# Replacements in a minibinder against an SDR-family oxidoreductase

The target is an SDR family NAD(P)-dependent oxidoreductase from Candidatus Bathyarchaeota archaeon; the sequence shown may be one domain of it. Enzymes of this family use a nicotinamide cofactor to carry out redox chemistry. The binder is a 77-residue minibinder.

Target sequence: MKELLEETGRIDVLVNNAGYVLTGGAEETSMVEAKAQFETDFFGHVRMTKAVLLTMRKQGSGQIVNISSTAAILPVPFEGYYATAKAALLAWSEALRHEVKSLSIKVSVVEPGFFKTNLGHTRKVAKYTIRDYDELRQRAIATLDDDFENGADPRLVGETVLRIIASRNPKHEYAVGRERRYKTLKHLMPQSIIENGVRRHWKLDR

Starting binder sequence: MSLLEALLEILREREEARELDGDDDPDEPGIARVRPPKFPGDEATFVLEVTMPMYDDDDDKPDPDAKKELTVLVTVN

The two are predicted to dock like this:
Amino acid sequence: MKELLEETGRIDVLVNNAGYVLTGGAEETSMVEAKAQFETDFFGHVRMTKAVLLTMRKQGSGQIVNISSTAAILPVPFEGYYATAKAALLAWSEALRHEVKSLSIKVSVVEPGFFKTNLGHTRKVAKYTIRDYDELRQRAIATLDDDFENGADPRLVGETVLRIIASRNPKHEYAVGRERRYKTLKHLMPQSIIENGVRRHWKLDR
Amino acid sequence: MSLLEALLEILREREEARELDGDDDPDEPGIARVRPPKFPGDEATFVLEVTMPMYDDDDDKPDPDAKKELTVLVTVN
Repeated sequence: MKELLEETGRIDVLVNNAGYVLTGGAEETSMVEAKAQFETDFFGHVRMTKAVLLTMRKQGSGQIVNISSTAAILPVPFEGYYATAKAALLAWSEALRHEVKSLSIKVSVVEPGFFKTNLGHTRKVAKYTIRDYDELRQRAIATLDDDFENGADPRLVGETVLRIIASRNPKHEYAVGRERRYKTLKHLMPQSIIENGVRRHWKLDR
Repeated sequence: MSLLEALLEILREREEARELDGDDDPDEPGIARVRPPKFPGDEATFVLEVTMPMYDDDDDKPDPDAKKELTVLVTVN
């Protein structure tokens, strides 16, 4: 951070985008792997935000854009630690937005769904397996692979970030992609309908 | 494609379209300048210097007289 400040002199926007998806059953995932998920996808965002806030407060201006996920809204099987880290980021960002508003610092969260990206290169799978989960885990992974392959154009996330940066009064949340509907559905539909949809899509009753 | 690559691609395409057309589109961002990250390590921070028009809250169209030069940090793996 000090070297960046010496080179730029000011920081107008921080986009916290670093992250990866951890795929693994809740029982199958080691605590080392679970903590690493949080270190990157939650605490990494927190550390970078803390590193820029002093500069932004001195400037009397700043903007933070945190990349979360629709997994924070509708958790799915075998992504529980990823979903939890992204949900923590969403909650933490909303609290921060309240704290820094009077300091003229803006905070927004982007919630992308499935996008055609190189996530297969950055996705991590828990190393230890428990045989009782083999069939479900295999179905869930195949469903996730299919959802990524059929995902939306990653440029939609880029366009959304640029629109947020250009806005004088950005919203606190931006859901992006096909899965942006999950927020409305979860709010309006009975829980049993939501659960049946998840179980059907991830083929959990087969 | 990463978010950083998507941002750079969008900004470059908009700059190229503006040069070919000869007219400024108030909805299009200006030239992005990228400083390579200084690492070793697992995480990287890219610095983008962007000129872009600004939007009011409920408007779909930017204010043509309201352009800002911004220093944008983007973290990547």

The target site combines three kinds of surface. The strand residues V13, L14 and V15 offer backbone for pairing. Helical residues, among them V157, V161, L162 and I165, form a largely nonpolar face edged by the basic residues R155, R163 and R168. The target's first helix adds L4 and the acidic E3 and E7. The starting binder meets these with an N-terminal helix, a strand spanning residues 70 to 75, and loops rich in acidic residues.

Both the structures and the changes in binding described here are computed by a model that judges predicted interfaces, not measured. Whether any of these designs binds in reality is unknown. Each mutant is compared with the incumbent, the best design up to that point.

## 1. L3->Q with P53->K

This mutant places glutamine at position 3 in the binder's helix and lysine at position 53 in a strand. It is predicted to bind more weakly, so the starting design remains the incumbent. L3 lies against the target's N17, I67, V157 and V161, whereas Q3 keeps only V157. Position 53 grazes A166 before and after. Elsewhere, binder residue L7 loses V161 and E9 loses its salt bridge with R155, while A6 gains contact with P154. A likely reason is that a polar amide suits these mostly nonpolar neighbours less well than leucine does.

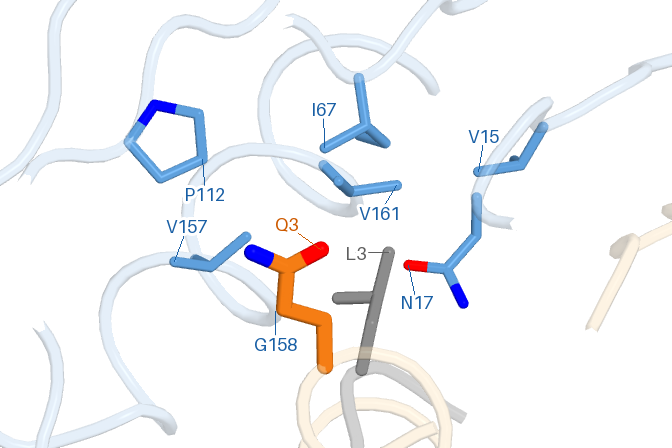
Close-up of L3->Q, with the old side chain in gray, the new one in orange and target residues in blue, including N17, I67, V157 and V161. These views use one predicted model apiece and draw its polar contacts as dashes; a bond that most other predictions lack is treated as absent in the text.

## 2. T71->Y with T75->M

Both replacements fall in the binder's strand that pairs with the target. The modelled interaction gets weaker, and the incumbent stays. Y71 retains T71's contact with T8 and its backbone hydrogen bonds to D12 and V13, and adds contact with R10. M75 still touches M48 and keeps backbone pairing, but the hydrogen bonds from the T75 side chain to the backbone of N17 and A18 disappear. The binder's T45, Y55 and D57 also lose some contacts. Methionine's nonpolar side chain cannot replace those hydrogen bonds, which may contribute to the result, though the two replacements are not separated.

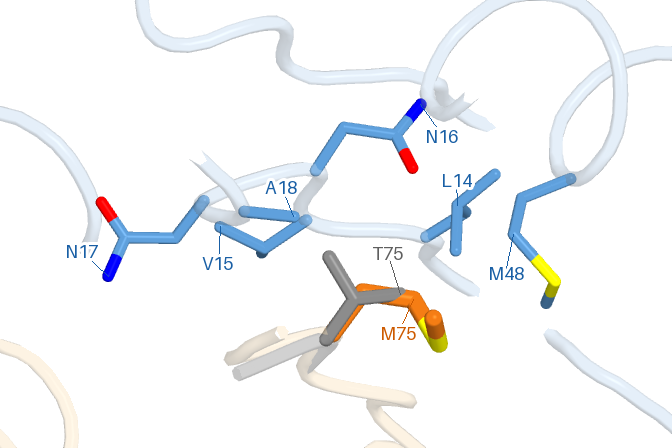
Close-up of T75->M, showing target residues V15, N17, A18 and M48.

## 3. A66->V with V74->T

Here a loop alanine becomes valine and a strand valine becomes threonine. The mutant is expected to be a weaker binder and is not carried forward. A66 only grazes the target's R168, and V66 has no steady contact. V74 sits against V15, but T74 touches V15 and N17 only lightly. Losses also appear at the binder's T45, which leaves L4, and at D57, which leaves N169. The more polar threonine is probably a poorer match for V15, although A66->V could also play a part.

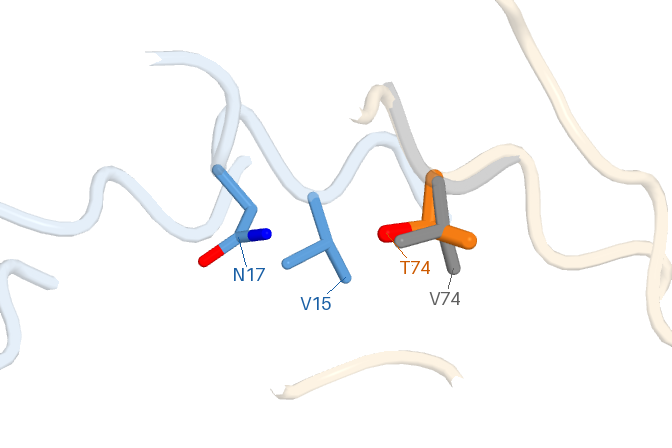
Close-up of V74->T, showing target residues V15 and N17.

## 4. A6->W with Y55->Q

One replacement puts a large aromatic side chain on the helix; the other puts an amide in the loop at position 55. Together they are expected to reduce affinity, leaving the incumbent in place. W6 makes fuller contact with P154 and R155, which A6 only grazes. Y55, however, rests on R163 and A166 and forms backbone hydrogen bonds with A166 and R168; Q55 retains only light contact with S167 and R168. The neighbouring D56 also loses its salt bridge with R168. The added bulk at position 6 apparently does not make up for the losses around the loop.

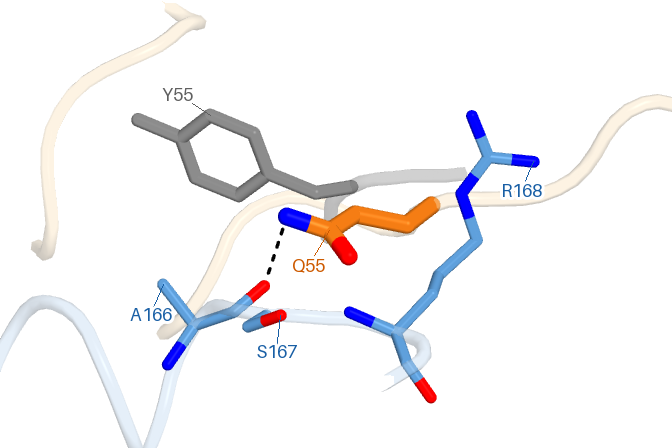
Close-up of Y55->Q, with the old binder laid onto the new pose, showing target residues A166, S167 and R168.

## 5. P40->V with L70->F

Both replacements are in strands: valine for proline at position 40, and phenylalanine for leucine at position 70. This mutant is predicted to bind more tightly and becomes the incumbent. Position 40 has no steady target contact in either design. L70 touches D12, while F70 touches both D12 and I165. The larger aromatic side chain probably helps by reaching the nonpolar I165, but a contribution from V40 cannot be ruled out.

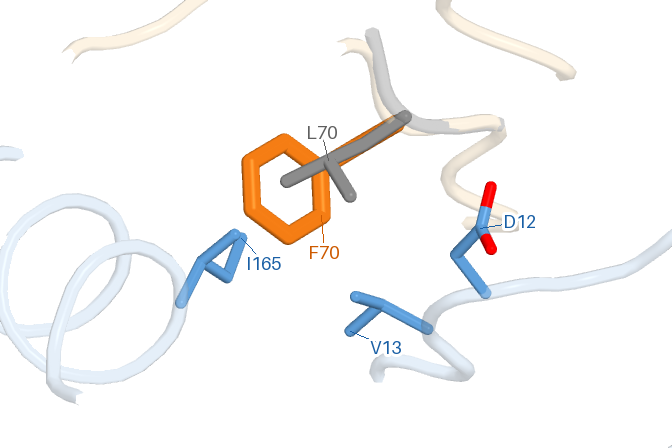
Close-up of L70->F, showing target residues D12, V13 and I165.

## 6. E9->Q with R35->Q

Two charged binder residues, one in the helix and one in a loop, become neutral glutamines. Affinity is predicted to be about unchanged, and the incumbent is kept. E9 forms a salt bridge with R155, which Q9 merely grazes. R35's light contact with E7 and T8 vanishes. The binder's M1 gains contact with R155, while M52 loses A166. The even result suggests that the E9 charge is not critical here, perhaps because E13 also faces R155.

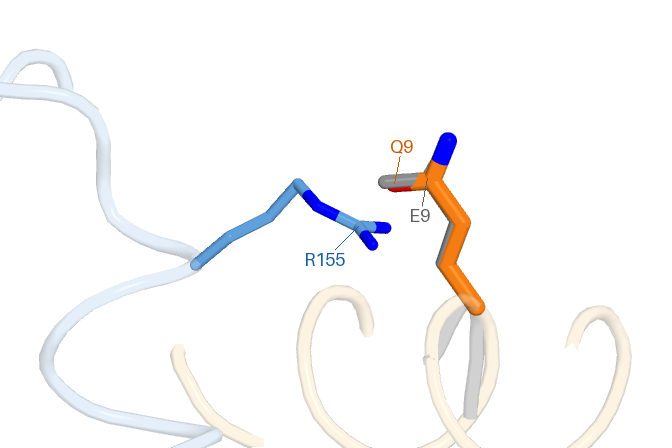
Close-up of E9->Q, showing target residue R155.

## 7. I10->Q with L73->V

A helix isoleucine becomes glutamine, and a strand leucine becomes the smaller valine. The modelled interaction weakens, so the incumbent does not change. I10 covers R155, G158, E159 and L162; Q10 contacts only E159, with a hydrogen bond to its backbone. V73 keeps I11, L14 and the backbone pairing with V13 and V15, but loses L4. The binder's L7 also gives up V161. Reduced nonpolar contact at both positions is a plausible cause, with neither replacement isolated.

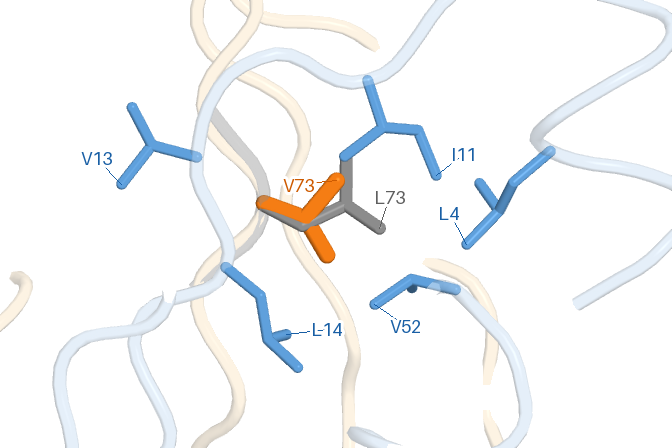
Close-up of L73->V, showing target residues L4, I11, V13, L14 and V52.

## 8. A6->G with E69->Q

This mutant trims a helix alanine to glycine and neutralizes a strand glutamate. It is predicted to bind more weakly, and the incumbent stands. A6 grazes P154 and R155, while G6 has no steady contact. Position 69 brushes D12 in both designs. These small differences do not fully explain the result.

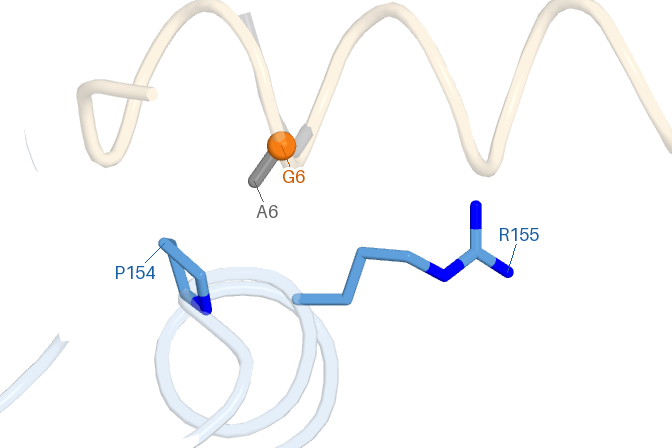
Close-up of A6->G, showing target residues P154 and R155.

## 9. K38->R with Y55->S

Lysine gives way to arginine in the first strand, and the loop tyrosine to serine. The mutant is expected to bind about as well as the incumbent, which is retained. R38 keeps the salt bridge with E7 but loses K38's contact with L4. S55 preserves the backbone hydrogen bonds with A166 and R168 while giving up contact with R163 and A166. Binder residues M52 and N77 also lose one contact each. Arginine's matching positive charge may account for the tolerance at position 38.

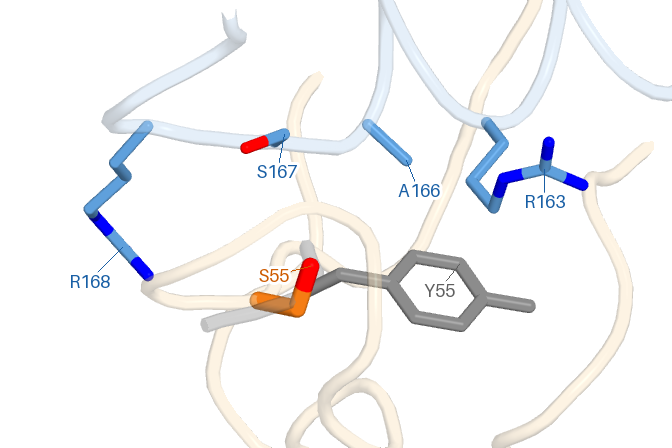
Close-up of Y55->S, showing target residues R163, A166, S167 and R168.

## 10. E69->H with V76->L

These replacements sit near the end of the binder, one in the strand and one in the loop after it. Predicted affinity is essentially level, and the incumbent is unchanged. Position 69 grazes D12 and position 76 grazes N17 and A18, both before and after. With such slight contacts, neither position appears to have much influence in this pairing.

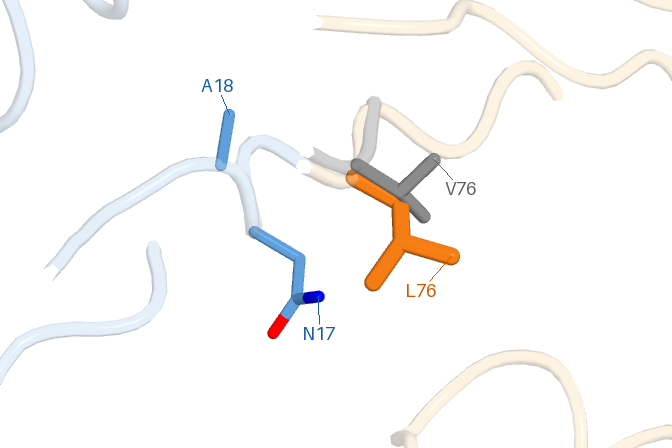
Close-up of V76->L, showing target residues N17 and A18.

## 11. L7->R with E9->D

A helix leucine becomes arginine, and a nearby glutamate is shortened to aspartate. The result is expected to be a weaker binder, so the incumbent remains. L7 rests on G158, V161 and L162; R7 loses V161. D9 has no steady contact, ending E9's salt bridge with R155. The binder's L3 also loses V161, and I10 loses G158. Placing a positive charge on this largely nonpolar patch is probably unfavourable.

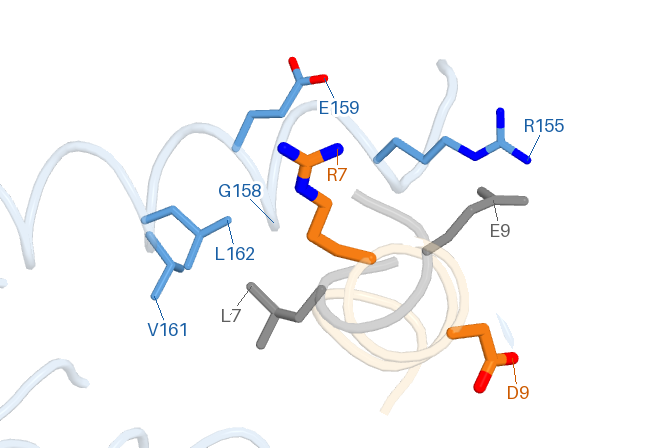
Close-up of L7->R and E9->D, showing target residues R155, G158, V161 and L162.

## 12. R14->H with D56->N

Both replacements alter charged binder residues, one in the helix and one in a loop. They are predicted to lower affinity, and the incumbent is not replaced. R14 forms a salt bridge with E159, whereas H14 has no steady contact. D56 forms one with R168, which N56 exchanges for a hydrogen bond. The loss of opposite-charge pairing may weaken the modelled interface, but the two sites cannot be told apart.

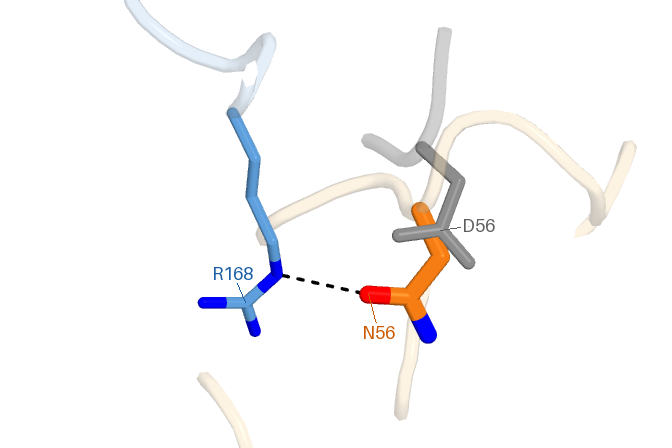
Close-up of D56->N, showing target residue R168.

## 13. G41->P with Y55->L

Proline replaces a loop glycine, and leucine replaces the tyrosine at position 55. The modelled interaction gets stronger, and this mutant is the new incumbent. Position 41 has no steady contact in either design. L55 keeps Y55's contact with R163 and A166, along with backbone hydrogen bonding to A166 and R168. The binder's E43 newly contacts the target's M1 and hydrogen-bonds to its backbone, although K38 loses L4 and D56 loses its salt bridge with R168. Leucine's nonpolar side chain probably suits A166, but G41->P may share the credit.

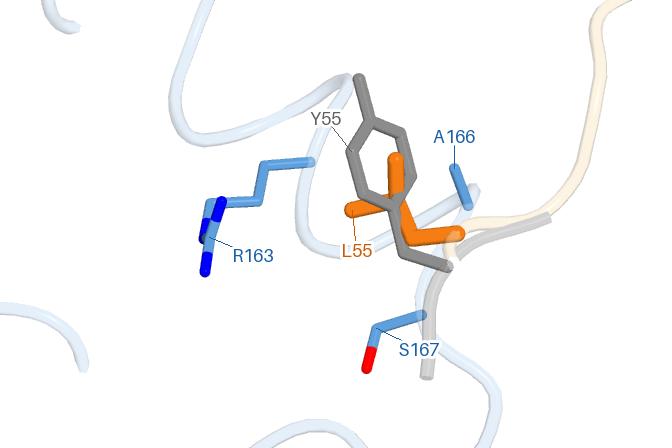
Close-up of Y55->L, showing target residues R163, A166 and S167.

## 14. K38->P with A66->D

A strand lysine becomes proline, and a loop alanine becomes aspartate. The mutant is predicted to bind more weakly, and the incumbent holds. P38 touches E3, L4 and E7 but cannot form K38's salt bridge with E7. D66 gains a salt bridge with R168, which A66 only grazes. Meanwhile, the binder's V40 loses L4, and E43 loses its contacts with the target's M1. Removing the positive charge beside acidic residues is a likely drawback, one that the new salt bridge does not offset.

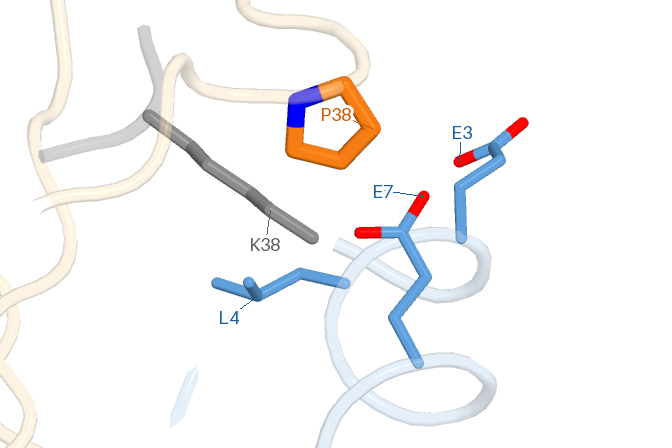
Close-up of K38->P, with the old binder laid onto the new pose, showing target residues E3, L4 and E7.

## 15. D63->E with T71->A

The loop aspartate is lengthened to glutamate, and the strand threonine is reduced to alanine. This mutant is expected to be a far weaker binder, and the incumbent stays. D63 forms a salt bridge with R168, while E63 has no steady contact. A71 retains T8 and the backbone hydrogen bonds to D12 and V13, and even adds L4 and R10. R35 gains a salt bridge with E7, but V40 loses L4 and M52 loses L162 and I165. The lost contacts fit the direction of the change, but do not clearly explain its size.

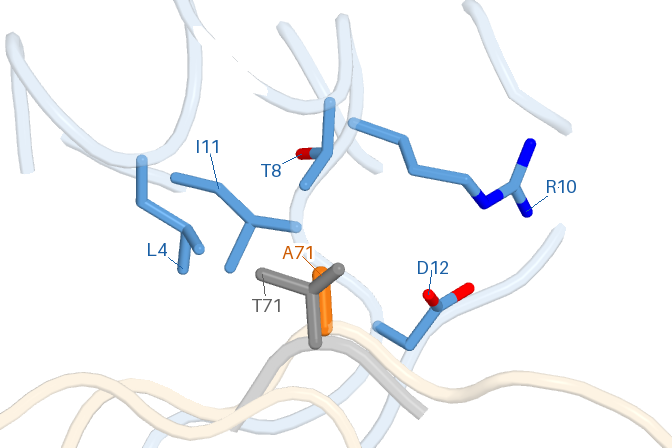
Close-up of T71->A, showing target residues L4, T8, R10 and D12.

## The best design

The best design is the mutant from section 13. It carries P40->V, G41->P, Y55->L and L70->F, and is predicted to bind far more tightly than the starting design.

Final binder sequence: MSLLEALLEILREREEARELDGDDDPDEPGIARVRPPKFVPDEATFVLEVTMPMLDDDDDKPDPDAKKEFTVLVTVN

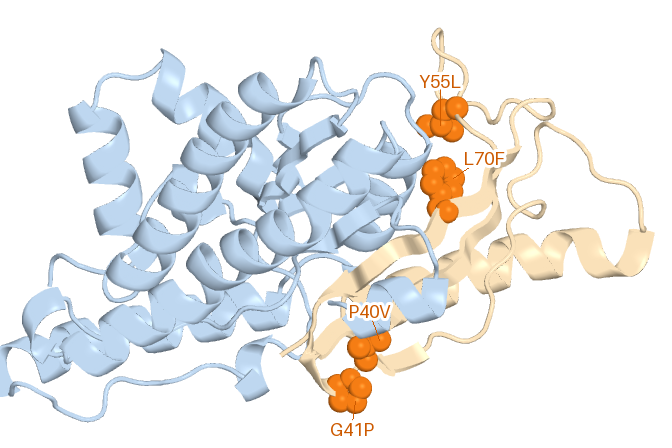
The whole final complex, with the target in pale blue, the binder in pale orange and the side chains that differ from the start shown as orange spheres.

## What this target wants from a binder

The predictions favor nonpolar side chains on the binder's helix at positions 3, 7 and 10, facing the target's V157, V161 and L162. Polar or charged replacements there all came out weaker, though each had a partner.

They also favor a strand across residues 70 to 75 that pairs with the target's D12 to V15. Phenylalanine looks best at position 70, and valine at 74. Threonine is the safest choice at 71 and 75, since the alternatives tried lost predicted affinity, again in combinations.

In the loop, position 55 favors leucine; serine was tolerated in place of tyrosine, while glutamine accompanied a loss. A positive charge at 38 suits E7. Acidic residues suit the basic edge, with D63 the one to preserve, but not every salt bridge matters equally: neutralizing E9 cost little, and the best design does without the one at D56.

The main things to avoid are polar groups on the nonpolar helical face and the loss of well-placed charges. New contacts alone are a poor guide, as W6, P38 and A71 all show.